# Mutations in a minibinder against a bacterial sulfurtransferase

The target was a bacterial sulfurtransferase with this sequence: MASIEVGGQTIELDEEGYLIDLGSWTREIGEALAKEEDVELTDEHWNIIDFLREYYEEYQIAPAVRVLTKAVKKRLGKDKGNSKYLYSLFPYGPGKQACKYAGLPKPTGCV

The starting minibinder had this sequence: GKKESAFVERQTKRLMRENKHSKPETEFEIERYIQMVTDGVFVEYRKKNGAEDMSADEFDALVDRILKKTKKVVRKELAQ

In silico complex, binder last:
Amino acid sequence: MASIEVGGQTIELDEEGYLIDLGSWTREIGEALAKEEDVELTDEHWNIIDFLREYYEEYQIAPAVRVLTKAVKKRLGKDKGNSKYLYSLFPYGPGKQACKYAGLPKPTGCV
Amino acid sequence: GKKESAFVERQTKRLMRENKHSKPETEFEIERYIQMVTDGVFVEYRKKNGAEDMSADEFDALVDRILKKTKKVVRKELAQ
């Protein structure tokens, strides 16, 4: 069982670094999870993360990368609505990384 | 090419073995599973081939090519 310290609290993580208590998530926790992997969350990252949380609230599943690219294209334009852009923000896999930092369960089918 | 297809097959099979607890059953689950496995294969592809000098369109085309090959391998493995 892994953990991190955020704002003086010990936050429990599973062996892959995903948040165990999803209801405890905050943006500060999301930033701490990203920092453990040397990712600084910019406004660009937050646009993606916020979309993922909105999507998950509606459908109870994480979107596939192609759904992400379509949504980003619609919101931010073709220059950012593509796989190259998403991998530049999330080099270890946009689906896995963005869900982790968003405090969502590991994407369906990854388990 | 033949080398790309062999790489995709090898990585797809490895990732499926590592994640066999999450075997998909419905077509919706299978499609999402294929996309997840494709992401993993693509991460390994980037590690092997280094930094990308591709345009965004070329990058998307590469991801689509890897996806198509991964889909064939996954569906074959699930049918066994």
């Amino acid at each position: 069982m892994a953990s991190i310290e955020v704002g003086g609290q010990t936050i429990e993580l599973d062996e892959e670094g995903y948040l165990i208590d999803l209801g405890s998530w905050t943006r500060e926790i999301g930033e701490a999870l990203a920092k453990e992997e040397d990712v600084e969350l910019t406004d660009e990252h937050w646009n993606i993360i916020d979309f993922l949380r909105e999507y998950y609230e509606e459908y109870q599943i994480a979107p596939a990368v192609r759904v992400l690219t379509k949504a980003v294209k619609k919101r931010l334009g073709k220059d950012k609505g593509n796989s190259k852009y998403l991998y530049s923000l999330f080099p270890y896999g946009p689906g896995k990384q963005a869900c982790k930092y968003a405090g969502l369960p590991k994407p369906t089918g990854c388990v | 090419g033949k080398k790309e297809s062999a790489f995709v097959e090898r990585q797809t099979k490895r990732l499926m073995r590592e994640n066999k607890h999450s075997k998909p059953e419905t077509e919706f689950e299978i499609e999402r599973y294929i996309q997840m496995v494709t992401d993993g294969v693509f991460v390994e592809y980037r590690k092997k081939n280094g930094a990308e000098d591709m345009s965004a369109d070329e990058f998307d085309a590469l991801v689509d090519r890897i996806l198509k090959k991964t889909k064939k391998v996954v569906r074959k493995e699930l049918a066994q």

Every structure and binding outcome described here was computed rather than measured.

## Mutant 1: V37L, F42T and L67Y

The mutant combining V37L, F42T and L67Y was predicted to associate with the target more readily than the starting design, and all three mutations were kept. In binder helix 2, Leu37 grazed target Val111, whereas valine had made no lasting contact, and the small Thr42 replaced phenylalanine against target Tyr87. In helix 3, Tyr67 lay against target Arg66, as leucine had. Binder Leu15 also gained contact with target Val111. No single mutation could be credited.

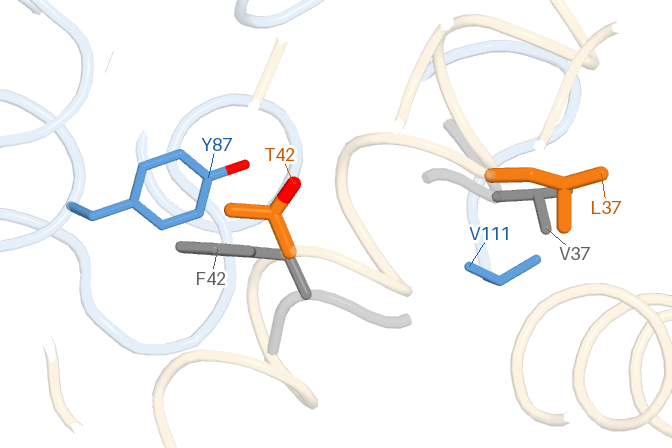
F42T and V37L with target Tyr87 and Val111, showing old side chains in gray, new ones in orange and target residues in blue. Throughout, dashed lines are the polar contacts of just the one model drawn; only those that persist from model to model count as bonds in the text.

## Mutant 2: V43M

Under V43M, the modelled interface became neither stronger nor weaker, so valine stayed. Val43, in binder helix 2, rested on target Tyr92. The longer methionine also reached target Tyr87 and Gly93, but the cost of ordering a flexible side chain may have offset the added contact.

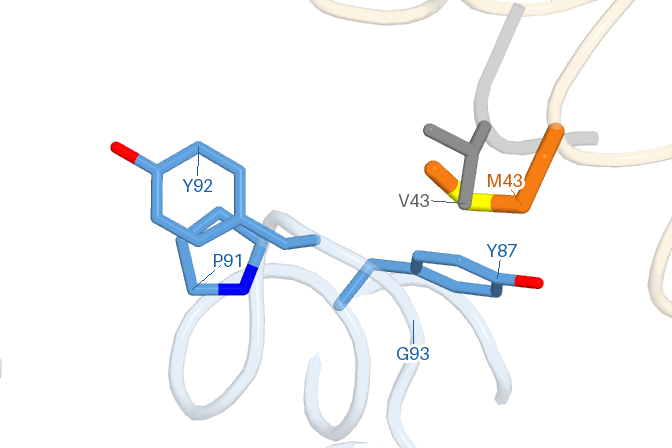
V43M with target Tyr87, Pro91, Tyr92 and Gly93.

## Mutant 3: G40F

The predicted effect of G40F on binding, judged against the best design so far, was a reduction. Gly40, in binder helix 2, had only brushed target Val111. Phenylalanine reached target Lys96, but binder Leu15 lost target Val111 and binder Met36 lost target Gly109. The ring probably crowded the target's C-terminal loop, and glycine was retained.

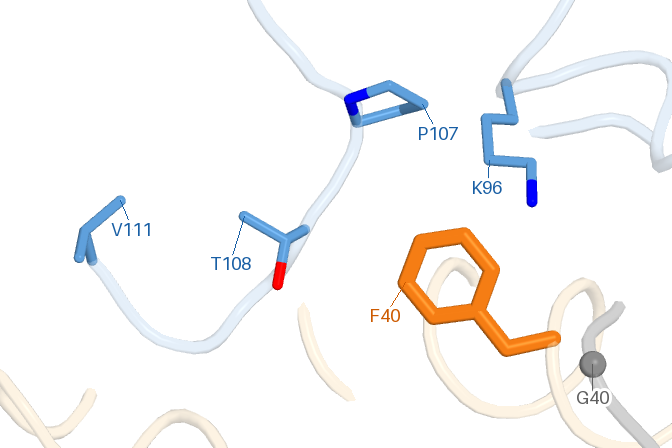
G40F with target Lys96, Pro107, Thr108 and Val111.

## Mutant 4: V63G

The V63G mutant was predicted to associate less readily than the best design so far and was dropped. Val63, in binder helix 3, had lightly touched target Ser83. With glycine, the backbone hydrogen-bonded to target Arg66 and the binder shifted. Its Gln35 and Thr38 gained contacts around target Arg66, while its Leu15, Met36 and Thr42 parted from target Val111, Gly109 and Tyr87, respectively. Valine may have helped hold the helices in place.

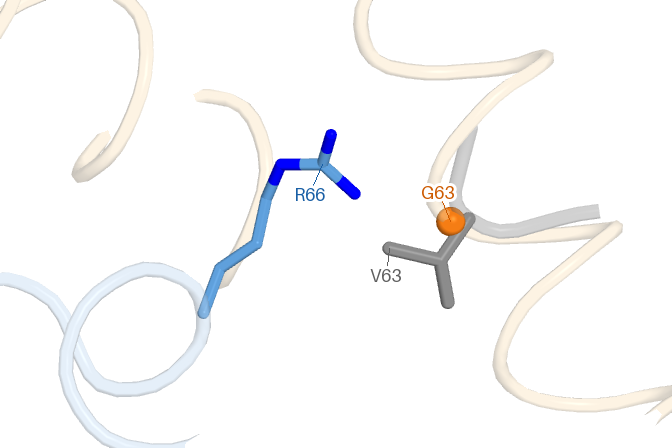
V63G with target Arg66, the old binder laid onto the new pose.

## Mutant 5: T42L

Under T42L, the predicted interface became far weaker, and threonine stayed. Thr42, in binder helix 2, had sat against target Tyr87, but the leucine mutant could not be placed reliably on the target. Size alone was an unlikely cause, because phenylalanine had occupied this position in the starting design.

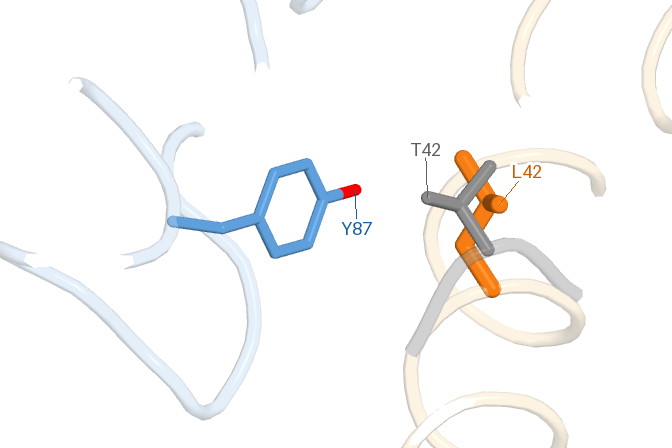
T42L with target Tyr87.

## Mutant 6: M36I

The computed effect of M36I on binding was neutral, and it was not adopted. Met36, in binder helix 2, lay among target Ala64, Pro107, Gly109 and Cys110. Isoleucine, also hydrophobic, exchanged Cys110 for Thr108. Binder Arg32 gained a hydrogen bond to the target Thr108 backbone while binder Leu15 lost target Val111, changes that may have balanced out.

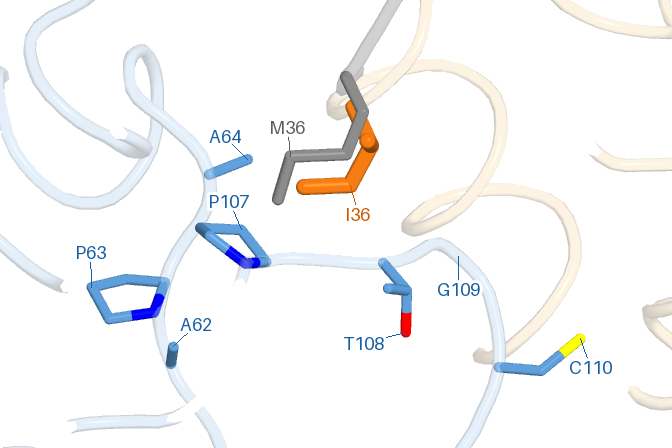
M36I with target Ala62 to Ala64 and Pro107 to Cys110.

## Mutant 7: M36Y

The M36Y mutant was predicted to associate about as readily as the best design so far, so methionine remained. Tyrosine contacted target Ala64, Pro107 and Thr108 and hydrogen-bonded to the backbone of target Ala62. Binder Arg32 lost its own bond to that backbone, suggesting that one donor had simply replaced another. Binder Leu15 again lost target Val111.

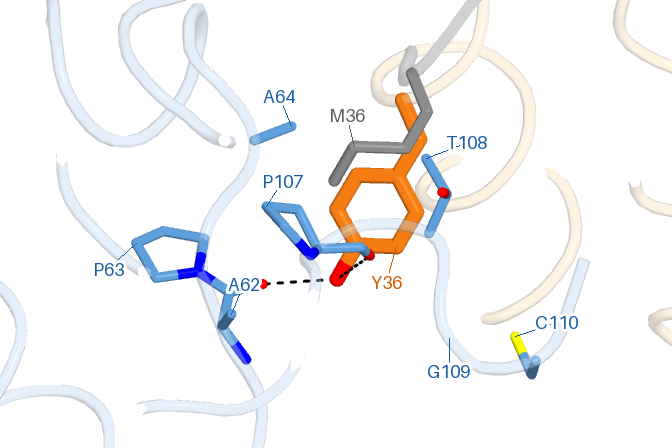
M36Y with target Ala62 to Ala64 and Pro107 to Cys110.

## Mutant 8: Q35E

Under Q35E, the modelled interface became stronger, and the mutation was carried forward. Gln35, in binder helix 2, had rested against target Ala64 and Arg66. Glutamate, nearly identical in shape, preserved those contacts and added a salt bridge with Arg66, the likely source of the gain. Binder Arg32 also acquired a hydrogen bond to the backbone of target Thr108.

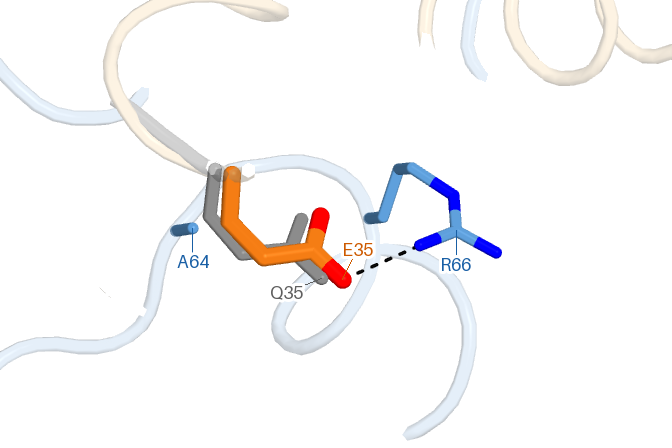
Q35E with target Ala64 and Arg66.

## Mutant 9: N19F, T42I and A51Y

The joint effect of N19F, T42I and A51Y was a large reduction in predicted binding, and none was kept. Asn19, in binder helix 1, had packed against target Val111, which phenylalanine only skimmed. Binder Ile42 still met target Tyr87. In a binder loop, Ala51 had grazed target Lys84, and tyrosine extended this faint contact to Tyr87 and Ser88. Binder Arg32 lost its hold on target Ile61 and the Ala62 and Thr108 backbones, which may have mattered but could not be traced to one mutation.

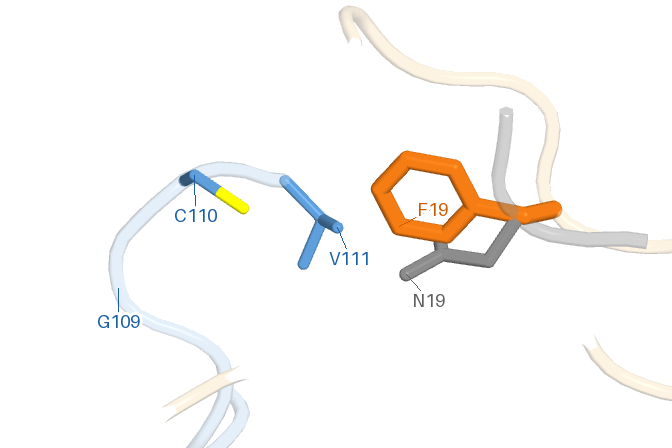
N19F with target Gly109, Cys110 and Val111.

## Mutant 10: M36Y

With Glu35 now in the binder, the M36Y mutant was predicted to associate less readily than the best design so far and was set aside. Tyrosine again bonded to the target Ala62 backbone and gave up target Cys110. Binder Tyr33 and Arg46 gained contacts with target Gly109 and Pro91, respectively, but binder Leu15 lost target Val111 and binder Arg32 lost its bond to the target Thr108 side chain. Tyrosine may have become costlier because Arg32 now had more to lose.

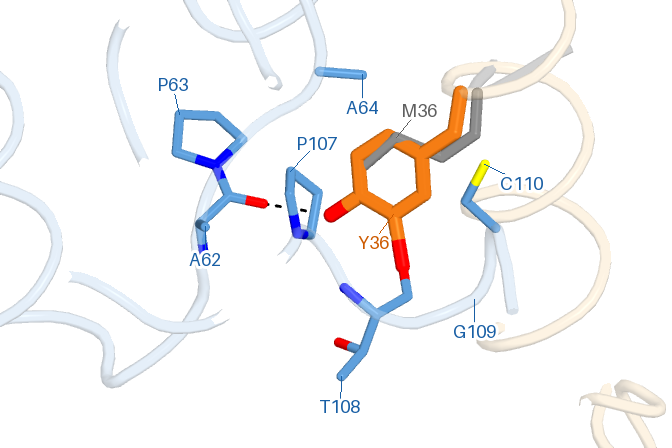
M36Y with target Ala62 to Ala64 and Pro107 to Cys110.

## Mutant 11: A56Q

Under A56Q, the computed interface became weaker, and alanine stayed. Both side chains, in binder helix 3, lay against target Asn82, so the longer glutamine found no new partner. Binder Arg32 lost a hydrogen bond to target Thr108, but the local contacts did not explain the result.

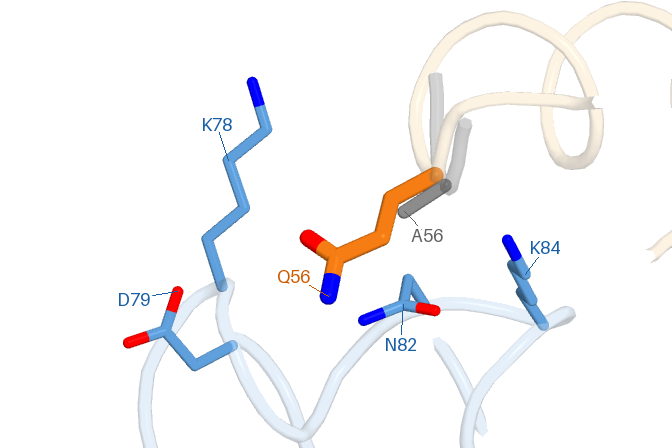
A56Q with target Lys78, Asp79, Asn82 and Lys84.

## Mutant 12: F59M

The expected effect of F59M on binding was a reduction, so phenylalanine was retained. In binder helix 3, both residues contacted target Ser83, Lys84 and Tyr87, although the rigid ring probably fitted that surface better. Farther away, binder Tyr33 and Met36 gained contacts with the target's C-terminal loop, while binder Arg32 lost its hydrogen bonds to target Thr108.

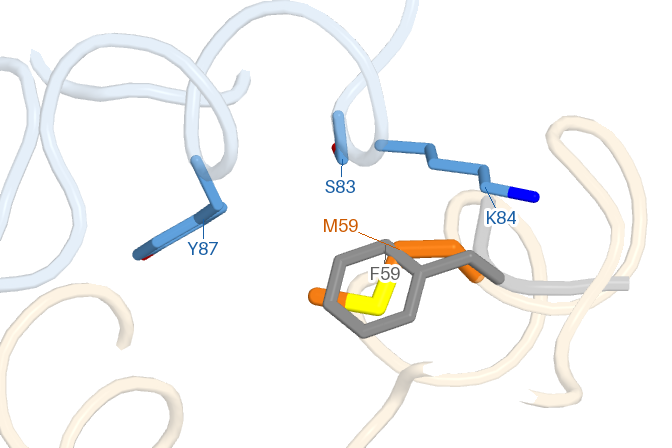
F59M with target Ser83, Lys84 and Tyr87.

## Mutant 13: R32Q, E35D and M36F

The mutant carrying R32Q, E35D and M36F, all in binder helix 2, was predicted to associate far less readily than the best design so far and was discarded. Gln32 kept target Ile61 and Ala62 and bonded to the Ala64 backbone, but lost Thr108. The shorter binder Asp35 bonded to the backbones of target Val65 and Arg66 without forming the salt bridge. Binder Phe36 left target Ala64, Gly109 and Cys110 for Lys96, Lys106 and Thr108. Despite new binder contacts with target Cys110 and Tyr87, target Val111 lost binder Leu15 and Asn19. The mutations' individual costs could not be separated.

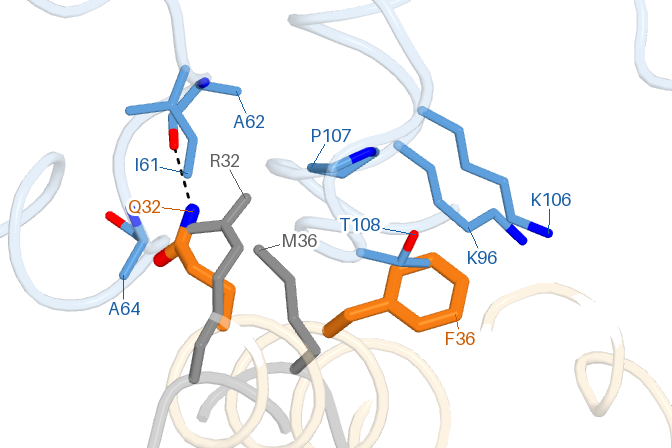
M36F and R32Q with target Ile61, Ala62, Ala64, Lys96 and Lys106 to Thr108.

## Mutant 14: R46M

Under R46M, the predicted interface became far weaker, and arginine stayed. Arg46, in binder helix 2, had lain against target Tyr87 and hydrogen-bonded to its backbone. Methionine preserved only the packing. Binder Asp39 traded a bond to the target Val65 backbone for one to Tyr87, and binder Arg32 lost its bonds to target Thr108. The polar tip of Arg46 may therefore have helped seat the whole helix.

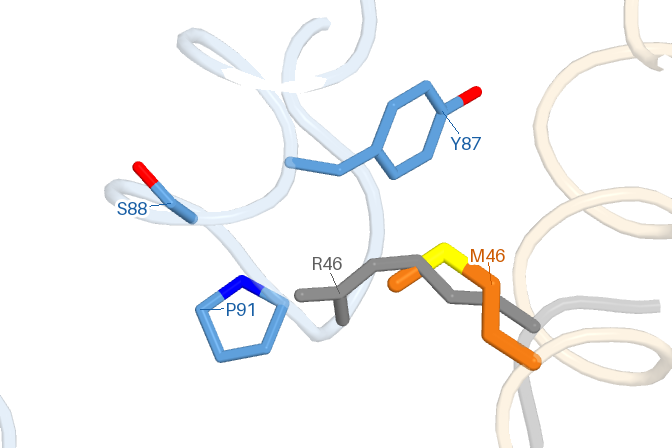
R46M with target Tyr87, Ser88 and Pro91.

## Mutant 15: R32G

The modelled effect of R32G on binding was a large reduction, and it was rejected. Binder Arg32 had spanned two target loops, resting on Ile61 and hydrogen-bonding to Ala62 and Thr108. Glycine made only glancing contact with target Thr108 to Val111. Binder Leu15 and Asn19 lost target Val111, and binder Met36 lost target Ala64, suggesting that the arginine organized this end of the interface.

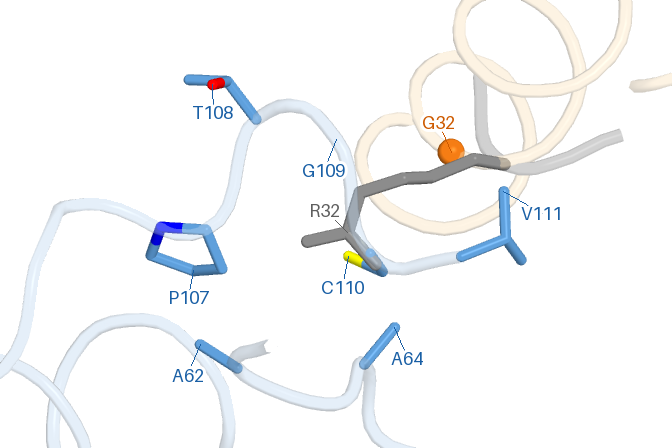
R32G with target Ala62, Ala64 and Pro107 to Val111.

## Mutant 16: D60L

The D60L mutant was predicted to associate far less readily than the best design so far, so aspartate remained. Asp60, in binder helix 3, had contacted target Asn82 and hydrogen-bonded to the backbone and side chain of target Ser83. A leucine side chain cannot accept hydrogen bonds, which probably explained why no dependable bound arrangement emerged.

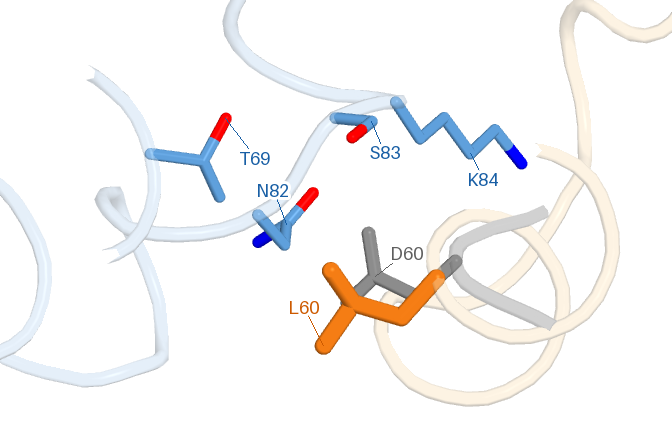
D60L with target Thr69, Asn82, Ser83 and Lys84, the mutant laid onto the earlier design's pose.

## Mutant 17: Y33V

Under Y33V, the computed interface became stronger, and the mutation was carried forward. Tyr33, in binder helix 2, had only brushed target Gly109, and valine made no persistent target contact. The contacts did not explain the gain, although removing a bulky ring might have eased the fit beside the target's C-terminal loop.

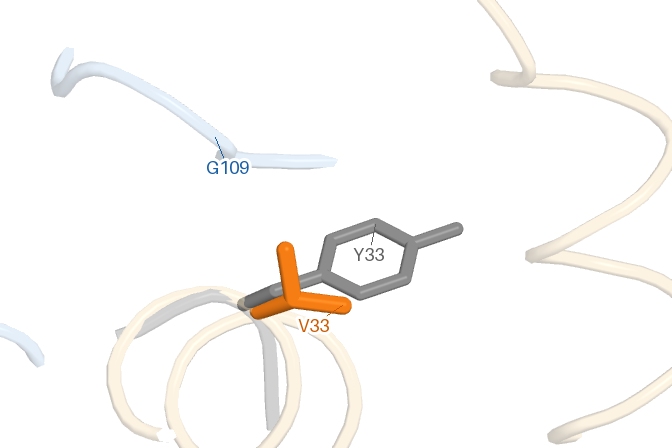
Y33V with target Gly109.

## Mutant 18: R32S

The predicted effect of R32S on binding, judged against the best design so far, was a large reduction, and arginine was kept. Serine touched target Thr108 and bonded to its backbone, but no longer reached Ile61 or Ala62. Binder Glu35 lost target Ala64 and binder Met36 lost target Gly109, although binder Arg46 gained a bond to the target Pro91 backbone. Serine was apparently too short to join the two target loops.

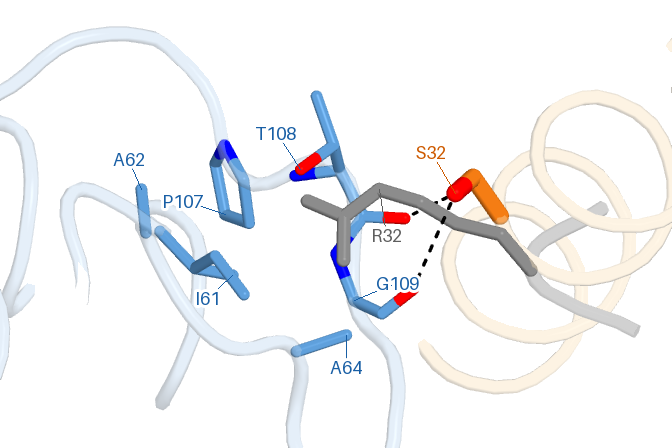
R32S with target Ile61, Ala62, Ala64 and Pro107 to Gly109.

## The final design: Y33V, Q35E, V37L, F42T and L67Y

Mutant 17 was the best design overall. It was predicted to bind far better than the starting design, and its interface was modelled with confidence.

Its sequence was: GKKESAFVERQTKRLMRENKHSKPETEFEIERVIEMLTDGVTVEYRKKNGAEDMSADEFDALVDRIYKKTKKVVRKELAQ

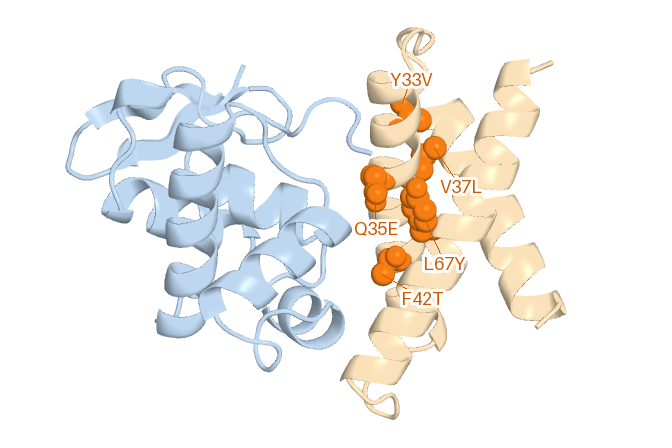
The final complex, with the target in pale blue, the binder in pale orange and side chains that differ from the start as orange spheres.

## What this target wants from a binder

The predictions favored an interface carried by binder helices 2 and 3. At binder position 32 they favored arginine, a long hydrogen-bond donor able to link target Ile61 and Ala62 with Thr108. Hydrophobic Met36 lay between the same loops. Isoleucine matched it in an earlier background, as did tyrosine, which fell behind once Glu35 was present.

Around target Arg66, the models favored negative charge, with binder Glu35 and Asp64 forming salt bridges and Val63 and Tyr67 packing alongside. At target Asn82 to Tyr87, they favored a binder with a small Ala56, an aromatic Phe59, a hydrogen-bond acceptor in Asp60 and a long, polar Arg46. Binder Thr42 also met target Tyr87, although its benefit was never isolated, and Val43 sufficed against target Tyr92. Valine was preferred to tyrosine at binder position 33, on the interface edge.

Among single binder mutations, the predictions weighed most heavily against shortening Arg32, replacing Arg46 or Asp60 with a hydrophobic residue, and placing leucine at position 42. They also disfavored added bulk at positions 40 and 56, methionine at 59 and glycine at 63.